A nanobody against a helical site on a restriction endonuclease

The site on this restriction endonuclease posed a problem of mixed chemistry. Its helices and loops set aromatic and aliphatic side chains beside acidic and basic ones, so a binder had to cover nonpolar surface while accommodating the charges nearby.

Target sequence: MYRTADELDWEFLGNPGKTAQYRRWFDDPDIGGELRRFASDQDVRVWIKDVPMKEYARAQEGIGNFVPYVRRRFRGADEVVQFFCGAGWSVVPDTVEGKPNHCLATDGNATRYICWGKAGVLKDLIWAALNEAIDSPTRPGIVITTRDGETIPQHVRERHTQLANHCGVDLDHLHRSMIDNPDLTTMP

Starting nanobody (VHH): QVQLVESGGGMVQPGGSLRLSCAASGFTFSKHYMSWVRRAPGKGPEWVSYISYDSSNILYADSVKGRFTISRDNAKNTLYLQMNSLKPEDTALYYCARVDYGDDIKLYWGQGTQVTVSS

Computed backbone of the complex, before any changes:
């Protein structure tokens, strides 16, 4: 599944292409065939999307045990920090972690917690930011990441910002996919 | 050898509760996805619940949502299924399964533990 998703450039594959590939996995005797031995057709379709392909998406963002096994990665915290905090800010060494993706950023004087991910994990980003805000004198930052061709409507972006402001955290949207990524085929 | 040993089954009245356990050995439990599957009399196997290696992703079949809770203790190499508000249709042999995936799907099964719900 994961090798195929990498070869198809999954994050940029259009909906018709994804639908065709989900059908191929469902029909594959060693994937969908195995699952249909104990689950309905509908449960198998949901499972493929919500389990292995959910973990694949996490791994592409640098999260979890499958990070070494997927081609595409988010370029890293440096781009998020420069986008959100601006010039003169950098990632504090050895602070980049997952669940959700986060780091500490510094300008040499102040330190700030920054976490990031797709709009679909906003609850997890807010929860992580609020937990950090308990122990931090600075407001945490949230960056919602997108890819090329993915658009978040303005009214949804405004709602995200209102939610974050209500919680005492800052939020912005990086309308940029994983771009210029090195080839990750060096995984074992 | 991969070994999965289920326990905690028995007979209960409708509305009762049971807690199933699955002791895992022969592999690094904390690295693997786990599932509960059941087989009712005269029926094929039915998926019940699924849990990721770090408990961050949990799924339930619609027939058990709100009544069953899957959990794991990675320090004890043990998978759990808390079953509440049990119904006669929950009567089945319950299997613990390790689910491996990547390019294909592989499953490793226990022997099962019997749950019987009757008045």

Structures and outcomes alike were computed, not measured, with each change in binding taken from a prediction model's assessment of the interface. Numbering runs sequentially along each chain, without an antibody scheme. The starting nanobody met the target with all three CDR loops and part of its framework.

1. Y101K put lysine in place of a CDR3 tyrosine that rested against target W47, V51 and P52. Predicted affinity was far lower than that of the start, which remained the running best. The variant could not be placed reliably on the target, probably because a flexible, charged chain was a poor substitute for a ring on this nonpolar helical patch.

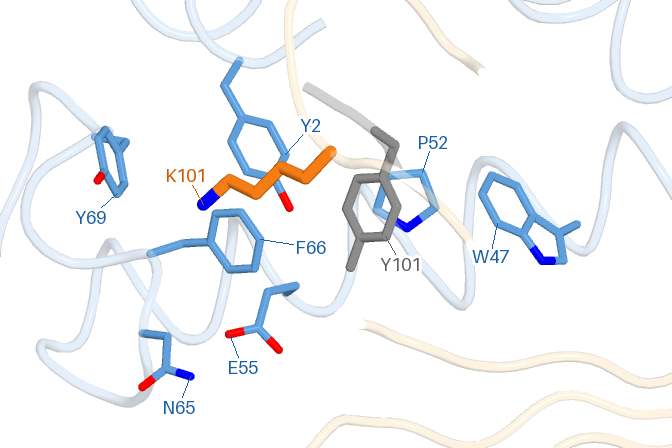
Y101K is overlaid on the earlier pose near target W47, P52 and F66, with the old side chain gray, the new one orange and target residues blue. Only one of the repeated predictions is pictured each time, with dashes for its possible hydrogen bonds; the text goes by what most predictions agree on, which may be fewer bonds.

2. I105R replaced a CDR3 isoleucine that nestled among target I31, E34, L35 and W47 and shared a backbone hydrogen bond with target D30. This variant was a much poorer predicted binder than the start. No dependable pose emerged, and arginine was presumably too long and too polar for the largely hydrophobic pocket.

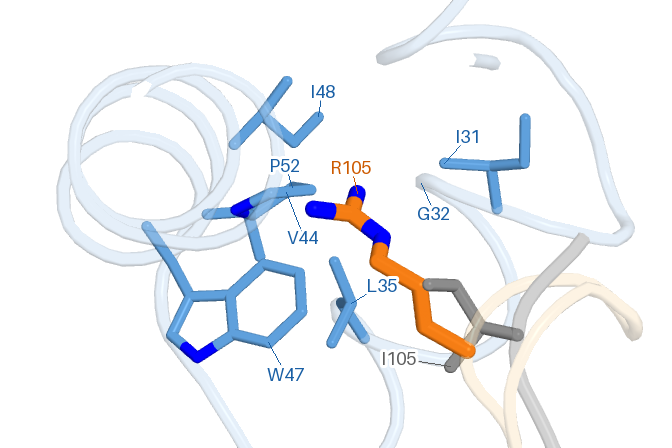
I105R is overlaid on the earlier pose among target I31, L35 and W47.

3. D104S changed a CDR3 aspartate that lay against target D30. Predicted binding was improved, and the variant became the running best. Serine still touched D30, so the likely benefit was relief of the repulsion between neighbouring carboxylates without loss of the contact.

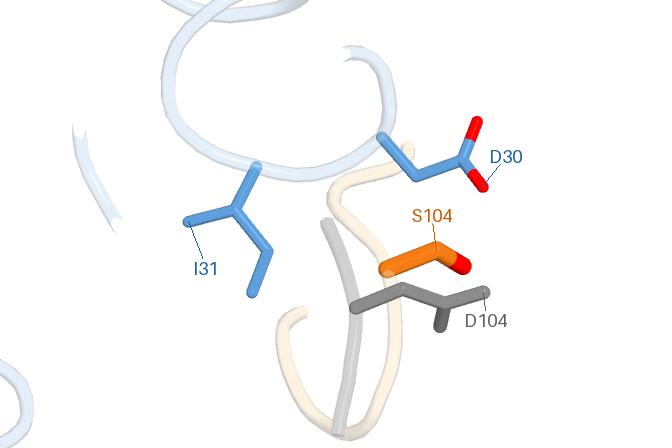
D104S is shown beside target D30 and I31.

4. I105G, made with D104S in place, removed the side chain that touched target I31, E34, L35 and W47. The variant was predicted to bind far more weakly than the running best. Its placement was uncertain. Glycine could in principle keep the backbone hydrogen bond, but it probably left the pocket empty and loosened the loop.

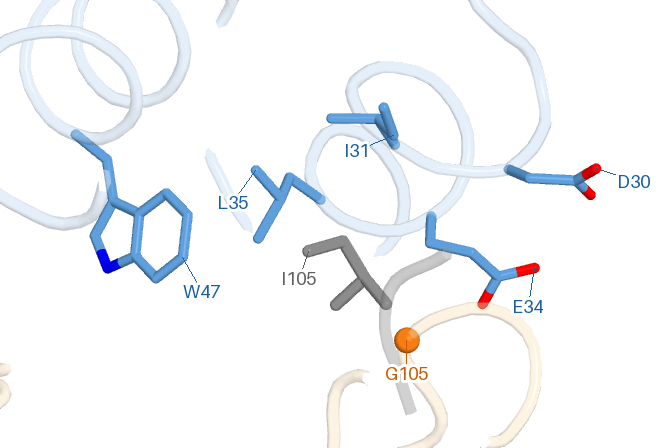
I105G is overlaid on the earlier pose near target I31, E34, L35 and W47.

5. L107A shortened a CDR3 leucine that leaned on F38, in a target helix. Predicted binding was greatly reduced, and no trustworthy arrangement of the complex was found. Because framework residues such as binder P45 and W109 also gathered around F38, the leucine probably completed an enclosure that alanine was too small to close.

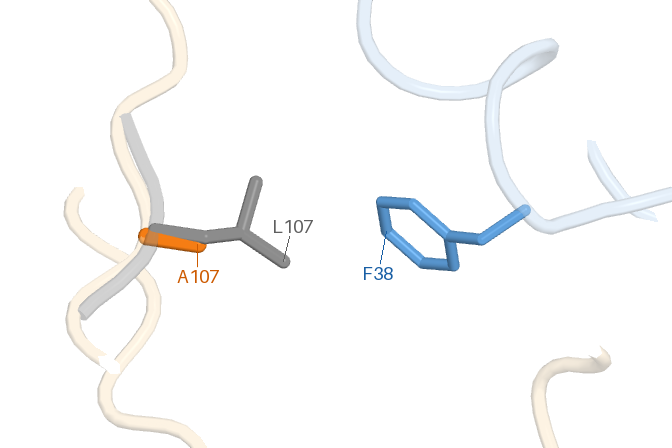
L107A is overlaid on the earlier pose beside target F38.

6. I105Y introduced an aromatic ring where isoleucine met target I31, E34, L35 and W47. Predicted affinity was much lower than for the running best, and the binding geometry was left unresolved. Tyrosine offered ample nonpolar surface, which suggested that size and shape also mattered in this pocket.

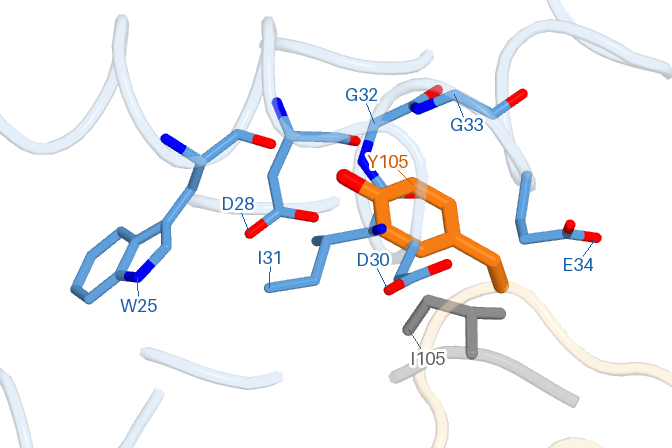
I105Y is overlaid on the earlier pose near target W25, D30, I31 and E34.

7. D103V replaced a CDR3 aspartate that formed a salt bridge with target R3. The result was a poorer predicted binder, so the aspartate stayed. Valine found no lasting partner, although the binder's framework W47 gained contact with target A39. Loss of the charge pair was the likely cost: unlike its former neighbour D104, this acid had faced an opposite charge.

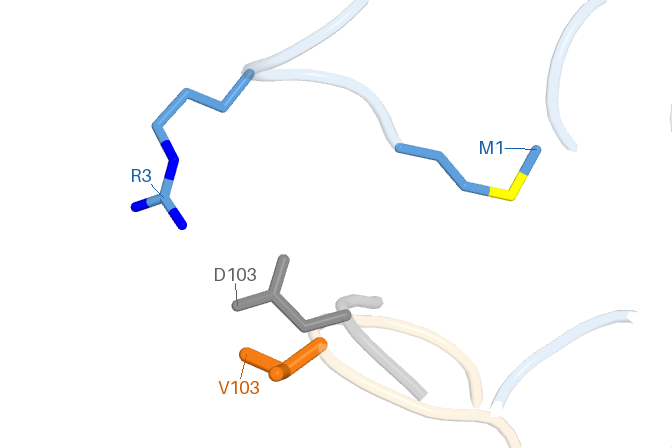
D103V is shown with target M1 and R3.

8. Y101F removed the hydroxyl from a ring that, in the running best, touched target Y2, W47, P52 and F66. The variant was predicted to bind more tightly, making Y101F+D104S the running best. Phenylalanine kept those contacts and added target V51 and E55. Nearby, binder G102 gained a hydrogen bond to the target backbone at Y2, and binder D103 did so at M1 and R3. With no hydroxyl to accommodate, the ring may have settled more snugly and drawn the loop along.

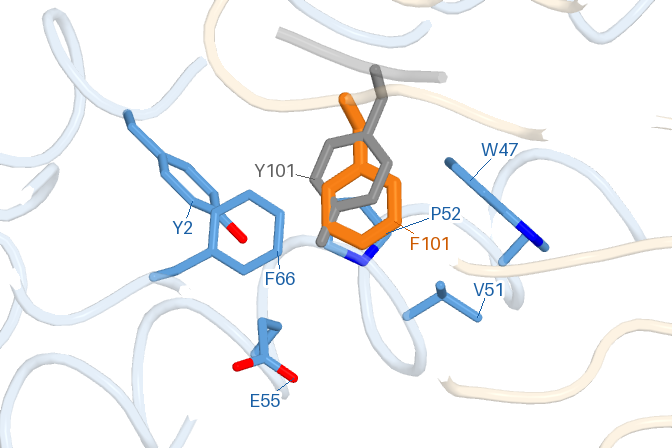
Y101F is shown among target Y2, W47, V51, P52, E55 and F66.

9. Y53R exchanged a CDR2 tyrosine that lay across target E55, N65 and F66, hydrogen bonding to E55 and the backbone of N65. Predicted binding was sharply reduced, and the edit was dropped. Arginine touched and hydrogen bonded to N65 alone, forming no salt bridge with E55. Despite some new packing elsewhere, binder D54 lost its salt bridge with target R58, and binder F101 parted from target W47. The tyrosine had apparently helped to position more than its own loop.

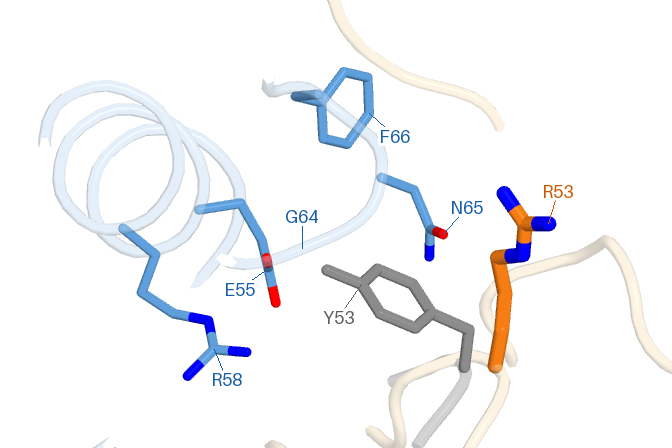
Y53R is shown with target E55, R58, N65 and F66.

10. S104P placed proline where serine touched target D30. Compared with the running best, predicted affinity was far lower. Proline still met D30, and binder N57 reached target K54, but binder W47 lost its packing against target F38, and binder F101 lost target Y2 and E55. Since both serine and proline avoid the charge repulsion, the likely cause was proline's constrained backbone distorting CDR3.

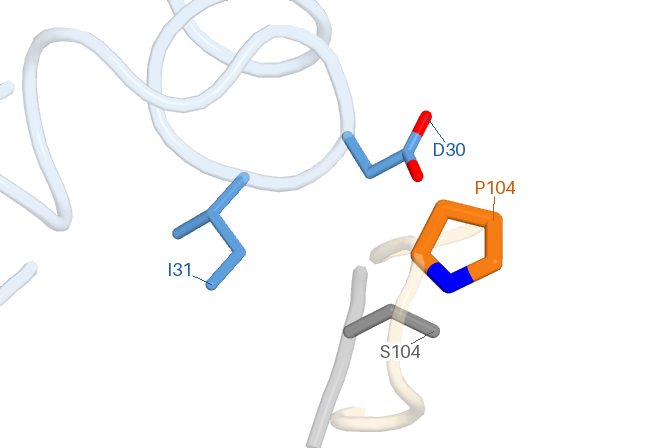
S104P is shown beside target D30 and I31.

11. I105L substituted an isomer for the isoleucine that touched target I31, E34, L35 and W47 and bonded to the D30 backbone. Predicted binding was essentially unchanged, and isoleucine was retained. Leucine kept only the L35 contact, while binder L59 gained target V51 and binder V99 lost target W47. The contacts did not explain this tolerance, though similar hydrophobic bulk may have sufficed.

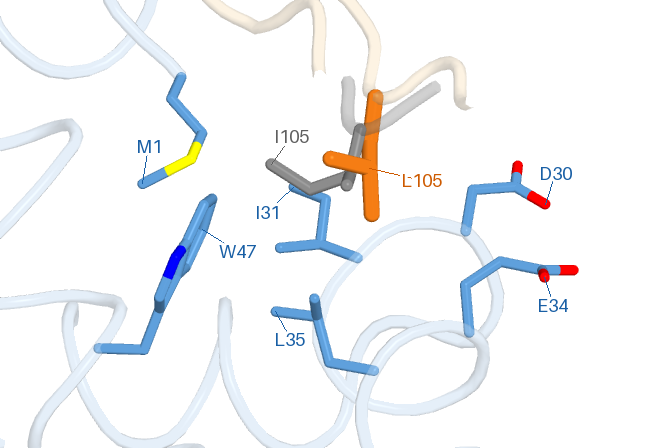
I105L is shown among target I31, E34, L35 and W47.

12. I105D put a carboxylate in the isoleucine's place among target I31, E34, L35 and W47. It gave a far poorer predicted binder than the running best, with no credible pose. Burying a charge was probably costly, and target D30 and E34 may have added repulsion.

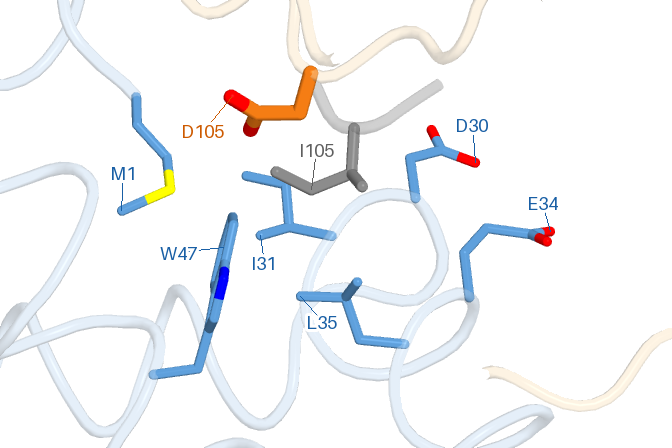
I105D is overlaid on the earlier pose near target D30, E34, L35 and W47.

13. G102V added a side chain to a CDR3 glycine that made backbone hydrogen bonds with target M1 and Y2. Predicted affinity stayed about level, leaving the running best as it was. Valine kept those bonds and reached target Y2, F66 and Y69, while binder Y33 gained target F66 and binder F101 lost target E55. There seemed to be room for a branched side chain, but filling it brought no clear advantage.

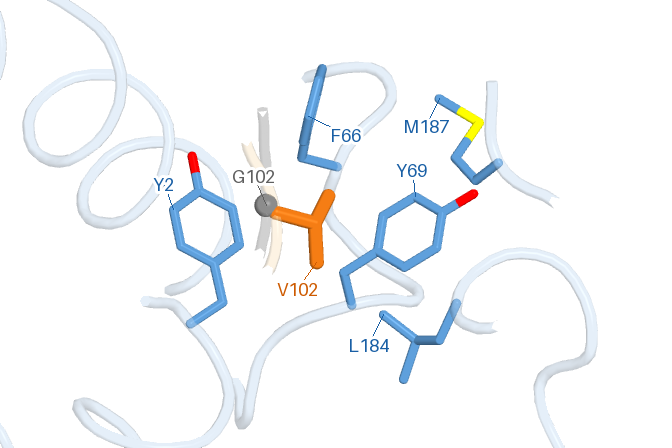
G102V is shown with target Y2, F66 and Y69.

14. G102T placed threonine at the same glycine, whose backbone paired with target M1 and Y2. Predicted affinity was higher, and the edit joined Y101F+D104S in the running best. Like valine, threonine kept the backbone bonds and touched target Y2, F66 and Y69. The backbone of binder S30 gained a hydrogen bond to target N65, and binder Y33 gained packing against target E55 and F66. Binder F101 lost E55, and binder D103 lost its bond to the target R3 backbone. The hydroxyl may have suited these surroundings better than valine's methyl, but the direct contacts did not explain the difference.

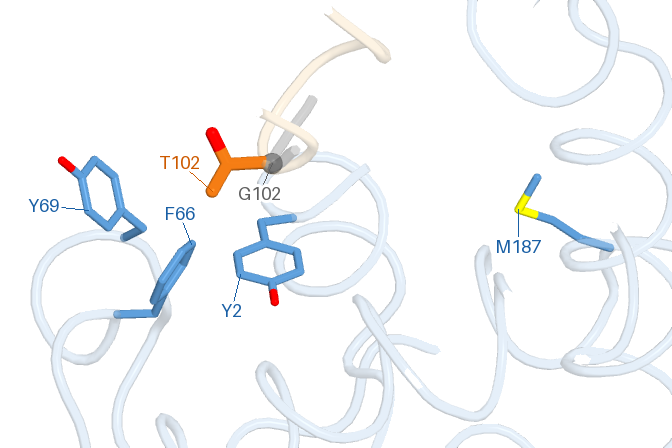
G102T is shown with target Y2, F66 and Y69.

15. I105K set lysine where isoleucine lay against target I31, E34, L35 and W47. This variant was predicted to bind much more weakly than the running best and had no well-defined position on the target. As with arginine, the nearby target acids apparently could not compensate for a charge in the hydrophobic pocket.

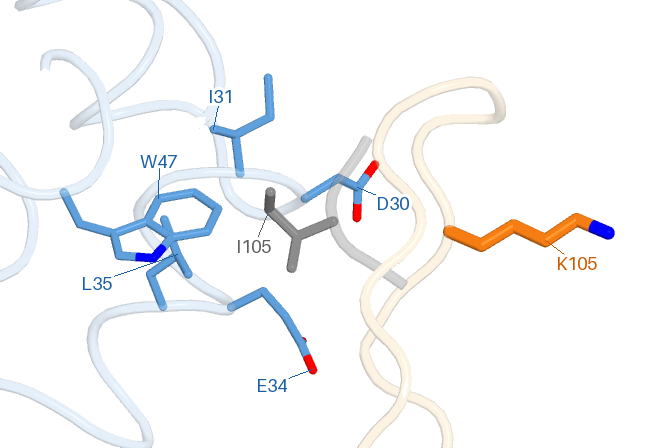
I105K is overlaid on the earlier pose near target D30, I31, E34, L35 and W47.

The best design overall was Y101F+G102T+D104S. It was a far better predicted binder than the start, although its interface was modelled with only moderate confidence.

Final sequence: QVQLVESGGGMVQPGGSLRLSCAASGFTFSKHYMSWVRRAPGKGPEWVSYISYDSSNILYADSVKGRFTISRDNAKNTLYLQMNSLKPEDTALYYCARVDFTDSIKLYWGQGTQVTVSS

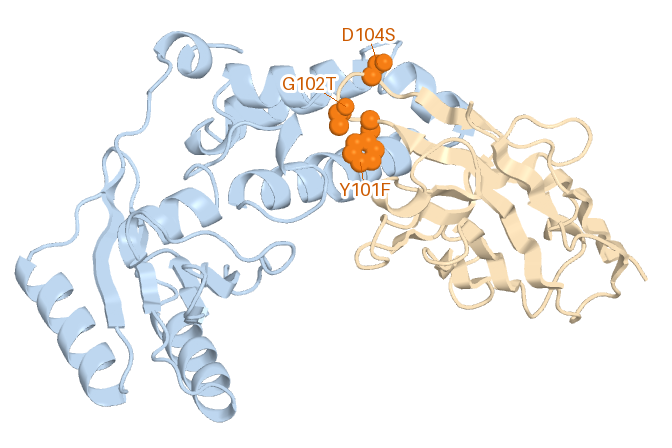
The final complex is shown with the target pale blue, the binder pale orange and the side chains of Y101F+G102T+D104S as orange spheres.

Against this target, the predictions favored well-fitted nonpolar side chains in CDR3: phenylalanine at 101 on target W47, V51 and P52, isoleucine or leucine at 105 beside target L35, and leucine at 107 joining the framework around target F38. In CDR2, they favored tyrosine at 53, which offered both packing and hydrogen bonds to target E55 and N65. Between the nonpolar CDR3 anchors, they preferred small polar residues: threonine at 102, neutral serine at 104 beside target D30, and aspartate at 103, although its salt bridge with target R3 was absent from the final model. They disfavored charge at 101 or 105, glycine or a bulky ring at 105, a shortened side chain at 107, arginine at 53, valine at 103, and an acid or proline at 104.